The target is the beta subunit of a C-deglycosylation enzyme from Clostridia, possibly a single domain of it.

Target sequence: MPTQFMKLGFEDRVIREDGFYNIALNGKIVGFNLDLRINYYRGLPLSSVQKIKLFVDGKEISSDLMLFNLNGKFFTIEQLPKLYAEYWGIKQAAHLRVYNGGLTEGVHDVDINIEYKSPYMSFGPGIYGMIDGSCHKKMAIGKVREIDETKY

Starting binder, a 93-residue minibinder: DLFEEIIEALKSGRLSESEVKRIMRDYIKELRSGKITPKEFVRLILLYNMIRDYIHDQLRRGKFSREQKRRAIDLRLLLVAVIFEFADREASR

In silico complex, binder last:
Amino acid sequence: MPTQFMKLGFEDRVIREDGFYNIALNGKIVGFNLDLRINYYRGLPLSSVQKIKLFVDGKEISSDLMLFNLNGKFFTIEQLPKLYAEYWGIKQAAHLRVYNGGLTEGVHDVDINIEYKSPYMSFGPGIYGMIDGSCHKKMAIGKVREIDETKY
Amino acid sequence: DLFEEIIEALKSGRLSESEVKRIMRDYIKELRSGKITPKEFVRLILLYNMIRDYIHDQLRRGKFSREQKRRAIDLRLLLVAVIFEFADREASR
């Protein structure tokens, strides 16, 4: 029952337009990417991530359509709480890959709700600080990048 | 669970092409029947990535014959076709 929420005022660093692009497999758009950055003063293990919800144009994207990529490794959202050895640094973007068939080119309302348990903030026995990394931006999507390119 | 068996075999580096092909055909059959959930689709993406990593590792180590390489590429192309069918379905929702 960690109950102390903190909004740290770095929400404009959580998502950026240059990390927002459609992803293609063999030239066909299969989804999109959204880069995520921690809005905390230090990195955290992935097990600290307690919540990820994504809305695009007011519509919630099911976490069942998501893969979380860090350091070249892919994880499901369900796996994150068990990843004590996967460290997410403050200078490091995680790649949230959403396999929903992609988004139309143009401007979208992107709303990410993300929360972290901080082992560095304690408010008493069994009470941990929760960091609110939620962010809302209007961002344009137009780039398409190939994933899993093969040349052999 | 068949998915978990494949994942374990791929991590060991010893999954035979025949076993991967059979398992993928089973998943493709389920997807085309419309029974695969979004969660199962994401599992298929994970399998695609792990099979790609396995193929790349075998090629780097010089462990593939020409025939084995061709069959592994064919398996990946089959997975791509299934991924495209699902992506089209999701894009139309």

Every structure and every verdict on binding here comes from prediction, and none has been measured.

The first candidate changes the binder's Lys29 to Arg and Arg93 to Gln, and its predicted effect is affinity-reducing. Neither original residue, one in helix 2 and the other at the chain's end, holds a steady contact with the target. The mutant yields no reliable pose, and the contacts do not explain why.

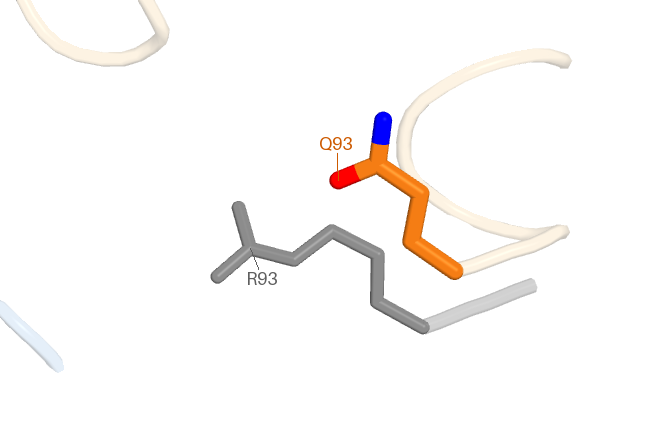
Arg93 to Gln, with no target residue near enough to draw; close-ups show the old side chain in gray, the new one in orange and target residues in blue. Throughout, dashed lines are the polar contacts of just the one model drawn; the text counts only contacts that most of the models share.

Ile45 to Met with Leu46 to Lys, both in helix 3, seems in the model to diminish affinity severely. In the parent sequence, Ile45 rests against the target's Leu67 and Tyr99, and Leu46 against its Leu67 and Phe74. The mutant cannot be placed with confidence. Burying a lysine charge on this hydrophobic patch is probably costly, though the flexible methionine may share the blame.

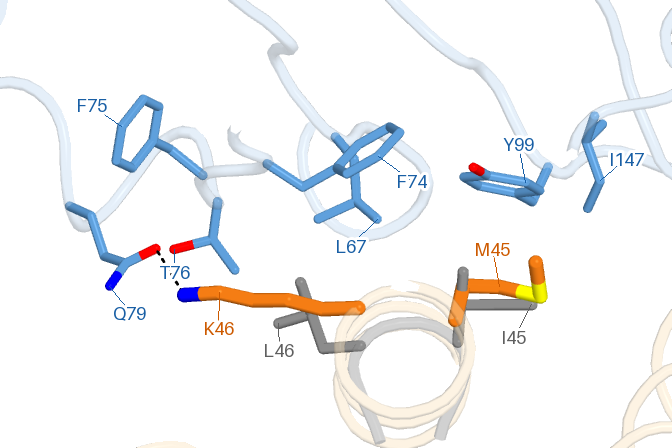
Leu46 to Lys and Ile45 to Met, with target Leu67, Phe74 and Tyr99.

As for Ile83 to Val with Phe84 to Leu, the binder is predicted to end up binding worse. Both helix 4 residues originally lie against target Leu25, and Phe84 also reaches target Lys28 and Val30. No dependable pose emerges. Shrinking two neighbors at once may leave too little nonpolar surface to cover this strand region.

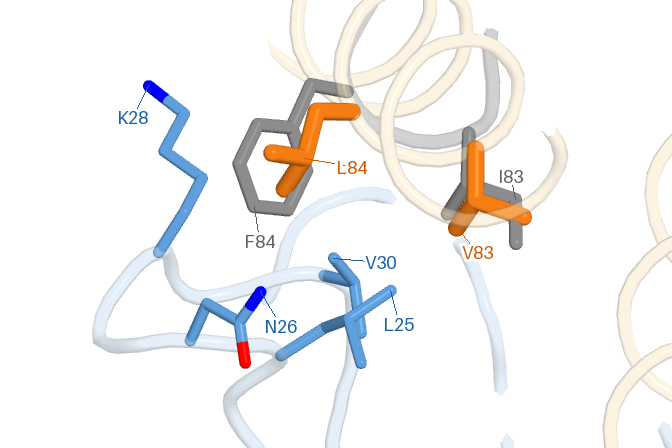
Phe84 to Leu and Ile83 to Val, with target Leu25, Lys28 and Val30.

The candidate combining Arg76 to Asn and Ala91 to Phe, both in helix 4, is a stronger predicted binder and becomes the parent sequence. Asn76 gives up the arginine's hydrogen bond to target Tyr152 and only grazes that residue. Phe91 keeps the alanine's contact with target Gly101 and extends to Val30. The pose shifts: binder Phe41 also reaches target Val30 and binder Val42 meets target Tyr99, while the salt bridge from binder Lys39 to target Glu78 disappears. Added hydrophobic burial plausibly outweighs the polar losses, although neither mutation is tested alone.

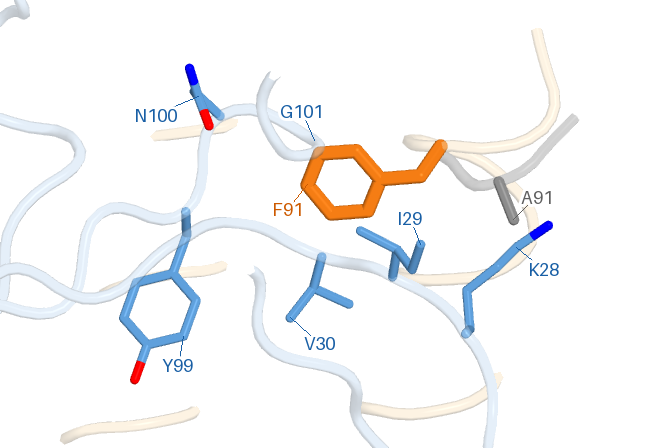
Ala91 to Phe, with the old binder laid onto the new pose, beside target Val30, Tyr99 and Gly101.

With Pro38 to Trp and Lys39 to His, the binder is expected to engage the target far less strongly than the parent sequence does. In helix 3, Pro38 just brushes target Leu65, and Lys39 lies against target Asp64. The mutant has no trustworthy pose. A bulky indole may crowd this edge, and histidine offers the acidic surface little positive charge.

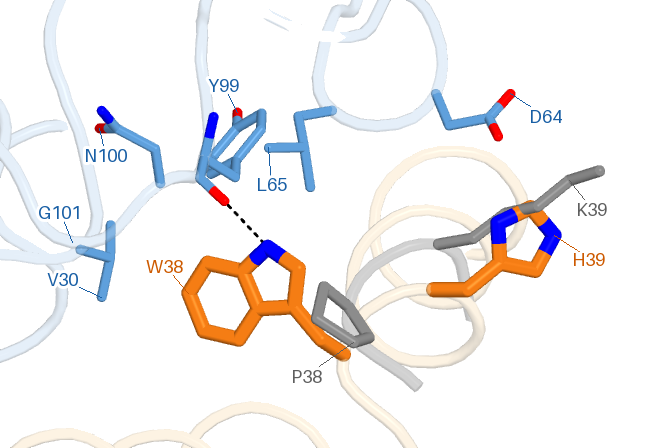
Pro38 to Trp and Lys39 to His, with target Asp64, Leu65 and Tyr99.

For Lys39 to Tyr, Leu46 to Phe and Arg52 to Gln together, the prediction is strongly affinity-reducing. These helix 3 mutations replace the lysine beside target Asp64, the leucine on target Leu67 and Phe74, and an arginine hydrogen-bonded to the backbone of target Asp148. The complex is too uncertain to inspect. Lost positive charge and a ring too large for the leucine's site are both possible causes.

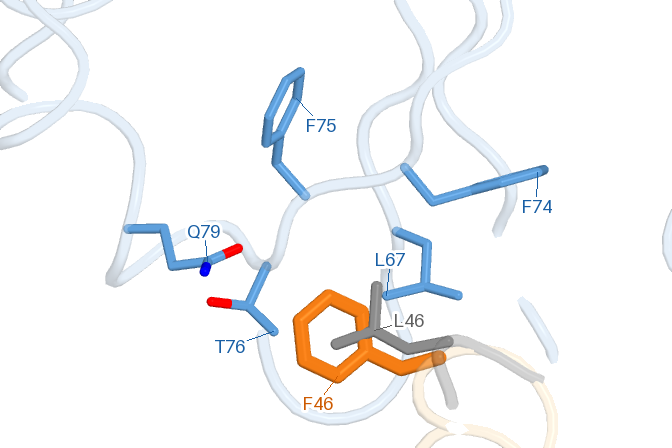
Leu46 to Phe, with target Leu67, Phe74 and Thr76.

Leu46 to Ala with Phe91 to Leu appears to lower the modelled affinity. Each smaller side chain keeps only part of its footing: Ala46 retains target Leu67 but loses Phe74, and Leu91 retains target Val30 but loses Gly101. New contacts elsewhere, including binder His56 on target Tyr152, apparently do not make up for the thinner hydrophobic packing.

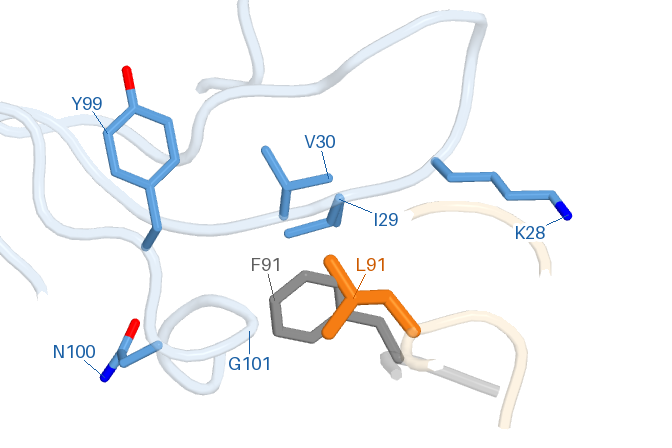
Phe91 to Leu, with target Val30, Tyr99 and Gly101.

Given Phe91 to Asp and Ser92 to Tyr, the binder ends up binding worse in the prediction. Asp91 abandons target Val30 and Gly101, and Tyr92, in the terminal loop, finds no steady partner where the serine skimmed target Lys28. The pose moves, restoring the salt bridge from binder Lys39 to target Glu78 but pulling binder Phe41 off target Val30. A carboxylate is likely a poor substitute for a ring on this nonpolar spot.

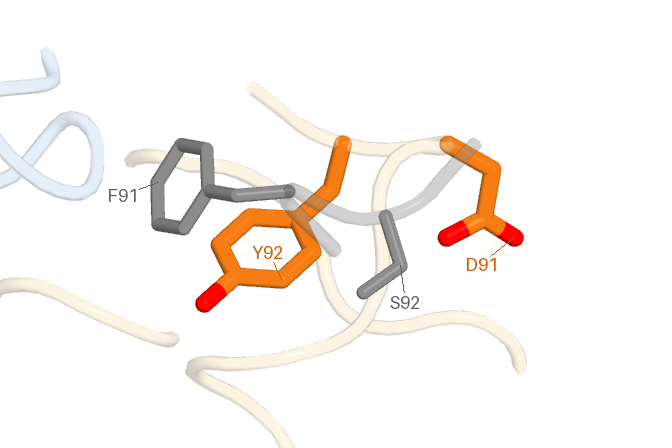
Phe91 to Asp and Ser92 to Tyr, with the old binder laid onto the new pose and no target residue near enough to draw.

As a variant of the parent sequence, Arg52 to Tyr with Phe84 to Leu is computed to be about an equally effective binder, and is not carried forward. Tyr52 trades the hydrogen bond to target Asp148 for packing against Thr150 and Lys151. Leu84 stays on target Leu25 and Asn26 but loses Thr150. Backbone hydrogen bonds between binder Tyr48 and the target's tail also rearrange, so gains and losses may roughly cancel.

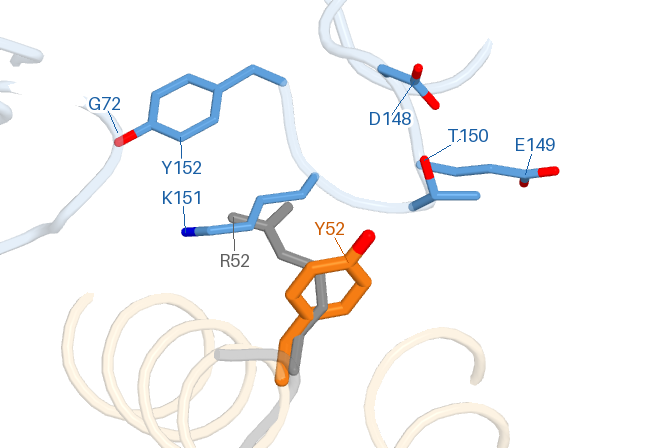
Arg52 to Tyr, with target Asp148, Thr150 and Lys151.

The candidate carrying Lys11 to Val and Phe91 to Leu is predicted to engage the target much less strongly. Lys11, in helix 1, has no steady target contact, whereas Phe91 covers target Val30 and Gly101. No credible pose results. Leu91 has now appeared in two weaker candidates, which suggests that the ring matters, though the contacts do not explain the larger drop here.

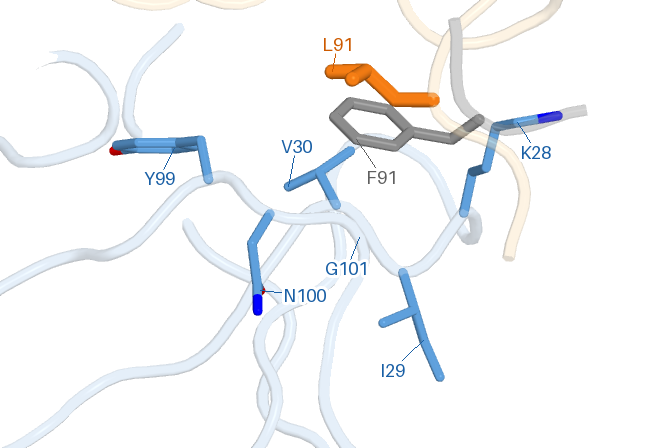
Phe91 to Leu, with target Lys28, Val30 and Gly101.

The computed effect of Asp53 to Asn with Asp88 to Glu is affinity-enhancing, and both mutations enter the parent sequence. Asn53, in helix 3, touches target Gly72 and Lys73 as lightly as the aspartate did. In helix 4, Asp88 hardly reaches target Lys28, but Glu88, one methylene longer, forms a salt bridge with it. That is the visible gain, though removing the charge at 53 may also contribute.

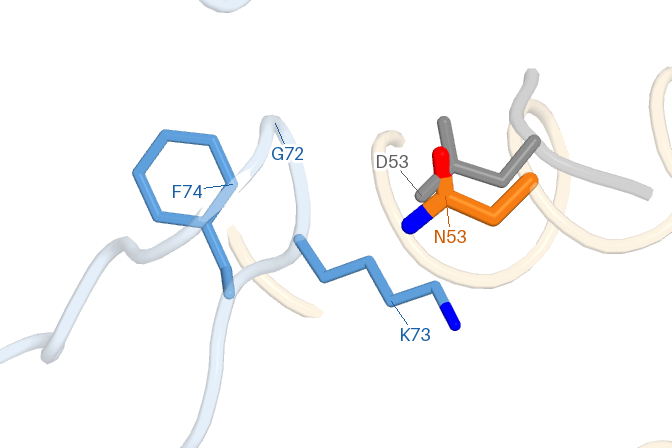
Asp53 to Asn, with target Gly72, Lys73 and Phe74.

Arg52 to Lys, Leu77 to Arg and Phe84 to Glu together seem to enhance predicted affinity, and all are kept. Lys52 preserves what the arginine now does, hydrogen-bonding to the backbone of target Lys151 and lying against Tyr152. Position 77, in helix 4, stays clear of the target. Glu84 replaces the ring's packing on target Asn26 and Thr150 with a hydrogen bond to Asn26. A polar side chain may suit this loop in the shifted pose, but the credit cannot be divided.

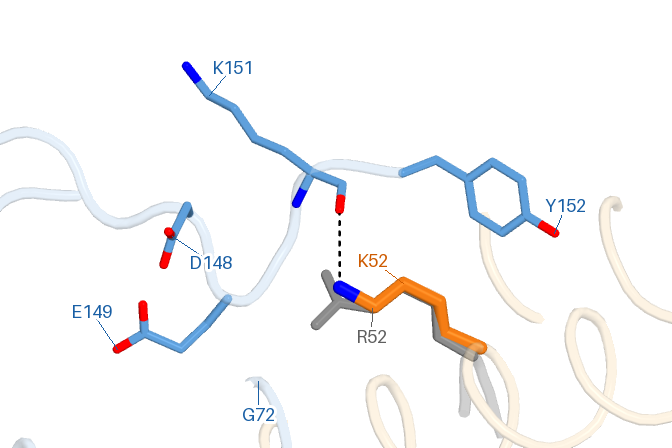
Arg52 to Lys, with target Asp148, Lys151 and Tyr152.

As for Val42 to Thr, Ile83 to Val and Glu88 to Pro, the modelled binder ends up binding far worse. Thr42 keeps the valine's contacts with target Leu65, Leu67 and Tyr99, but brings a hydroxyl into hydrophobic surroundings. Val83 still meets target Thr150, as the isoleucine did. Pro88 forfeits the salt bridge to target Lys28 and, lacking an amide hydrogen, may disrupt helix 4.

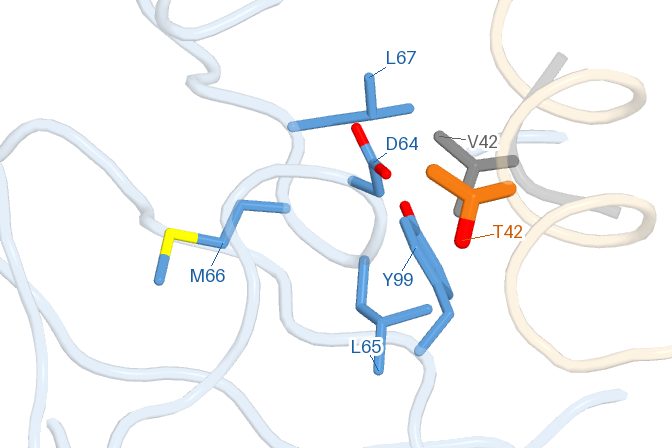
Val42 to Thr, with target Leu65, Leu67 and Tyr99.

Phe41 to Tyr with Tyr48 to Leu, both in helix 3, gives a weaker predicted binder than the parent sequence. Tyr41 remains on target Val30 and Tyr99, where its hydroxyl may be awkward to accommodate. Leu48 still touches target Thr150 but loses the tyrosine's hydrogen bond to that residue's backbone and its packing on Glu149. Either mutation could be responsible.

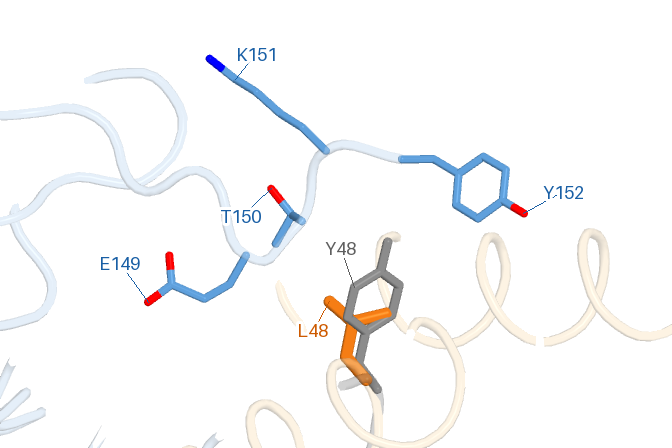
Tyr48 to Leu, with target Glu149, Thr150 and Lys151.

With Pro38 to Arg and Tyr48 to Ala, the binder is expected to engage the target more strongly, and this candidate becomes the parent sequence. Where the proline only skimmed target Leu65 and Tyr99, the slender arginine hydrogen-bonds to the backbone of target Asn100. Ala48 keeps just the packing on target Thr150, so the tyrosine's hydrogen bond looks dispensable. Binder Ile45 leaves target Glu149 and gains Phe74, Tyr99 and Thr150, perhaps because the small alanine lets the surfaces settle together.

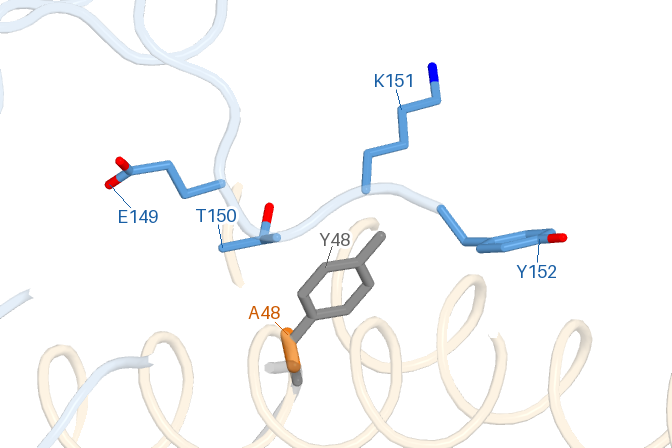
Tyr48 to Ala, with target Glu149, Thr150 and Lys151.

Leu78 to Ile with Ile83 to Val is computed to be roughly affinity-neutral, and the parent sequence stands. Position 78, in helix 4, has no steady target contact either way. Val83 loses the isoleucine's packing on target Thr150 and merely brushes Leu25. This contact appears to matter little here, so the earlier setbacks involving Val83 may owe more to the accompanying mutations or to a different pose.

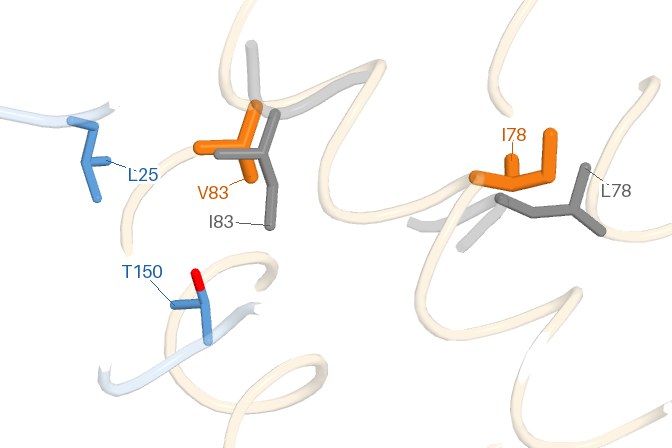
Ile83 to Val and Leu78 to Ile, with target Leu25 and Thr150.

Asn49 to Lys with Glu84 to Thr seems to diminish affinity in the model. Asn49, in helix 3, hydrogen-bonds to the backbones of target Gly72, Phe74 and Glu149. Lys49 exchanges these bonds for broader packing and a salt bridge to target Glu149, while binder Ile45 slips off target Phe74 and Thr150. Thr84 hydrogen-bonds to target Asn26, which the glutamate by now only rests against. The likeliest reading is that a compact amide tying backbone segments together is worth more here than an ion pair.

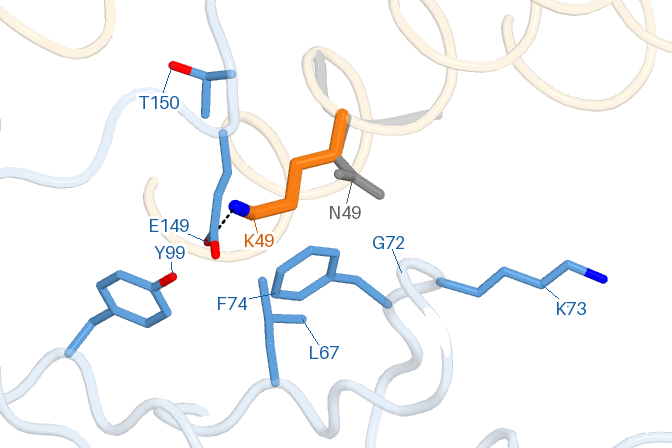
Asn49 to Lys, with target Gly72, Phe74 and Glu149.

With Phe41 to Leu and Ala48 to Leu, the binder ends up with worse predicted binding. Leu41 has no steady contact where the ring spanned target Val30 and Tyr99. Leu48 touches target Thr150 as the alanine did, but binder Ile45 loses target Phe74 and Thr150, and binder Asn53 loses its hydrogen bond to target Gly72. Both lost reach at 41 and added bulk at 48 may loosen the fit, despite new hydrogen bonds from binder Lys52 to the target's tail.

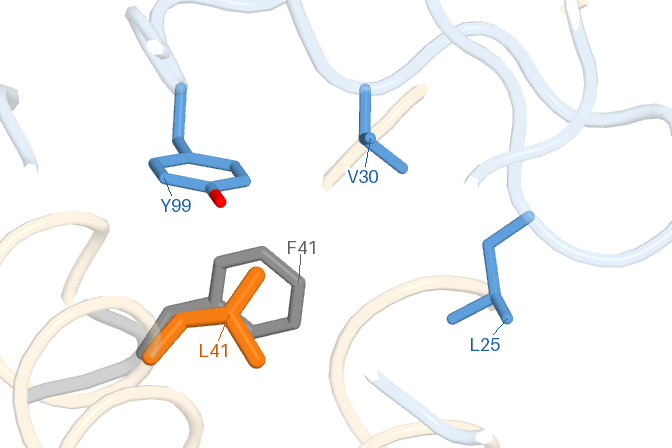
Phe41 to Leu, with target Leu25, Val30 and Tyr99.

The best design overall carries Pro38 to Arg, Tyr48 to Ala, Arg52 to Lys, Asp53 to Asn, Arg76 to Asn, Leu77 to Arg, Phe84 to Glu, Asp88 to Glu and Ala91 to Phe. It is predicted to bind far better than the starting binder, with a confidently modelled interface.

Final sequence: DLFEEIIEALKSGRLSESEVKRIMRDYIKELRSGKITRKEFVRLILLANMIKNYIHDQLRRGKFSREQKRRAIDLNRLLVAVIEEFAEREFSR

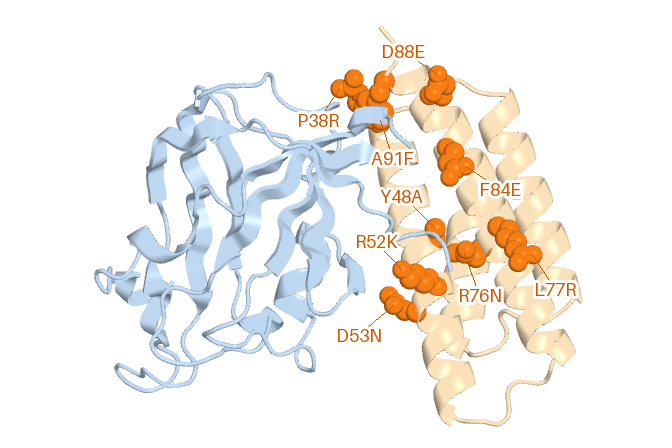
The whole final complex, with the target in pale blue, the binder in pale orange and side chains that differ from the start as orange spheres.

The predictions favor a binder whose helix 3 lays Phe41, Val42, Ile45 and Leu46 across the target's hydrophobic patch of Val30, Leu65, Leu67, Phe74 and Tyr99. Helix 4 extends that cover with an aromatic ring at 91, over target Val30 and Gly101. Candidates that shrink, enlarge or add polarity to these side chains all fare worse, though always in combination with other mutations.

Around this core, the models prefer polar groups of suitable reach: binder Arg38 for the backbone of target Asn100, Lys39 beside target Asp64, Asn49 and Asn53 for the backbone around target Gly72, and Glu88 for target Lys28. The target's tail, from Thr150 to Tyr152, is held by packing from binder Ala48, Lys52, Ile55, His56, Ile73 and Val80, and by backbone hydrogen bonds from binder Asn76. Positions 52, 83 and 84 appear more forgiving. The predictions argue against charge on the hydrophobic patch, tryptophan at 38, leucine at 48, lysine at 49 and proline at 88.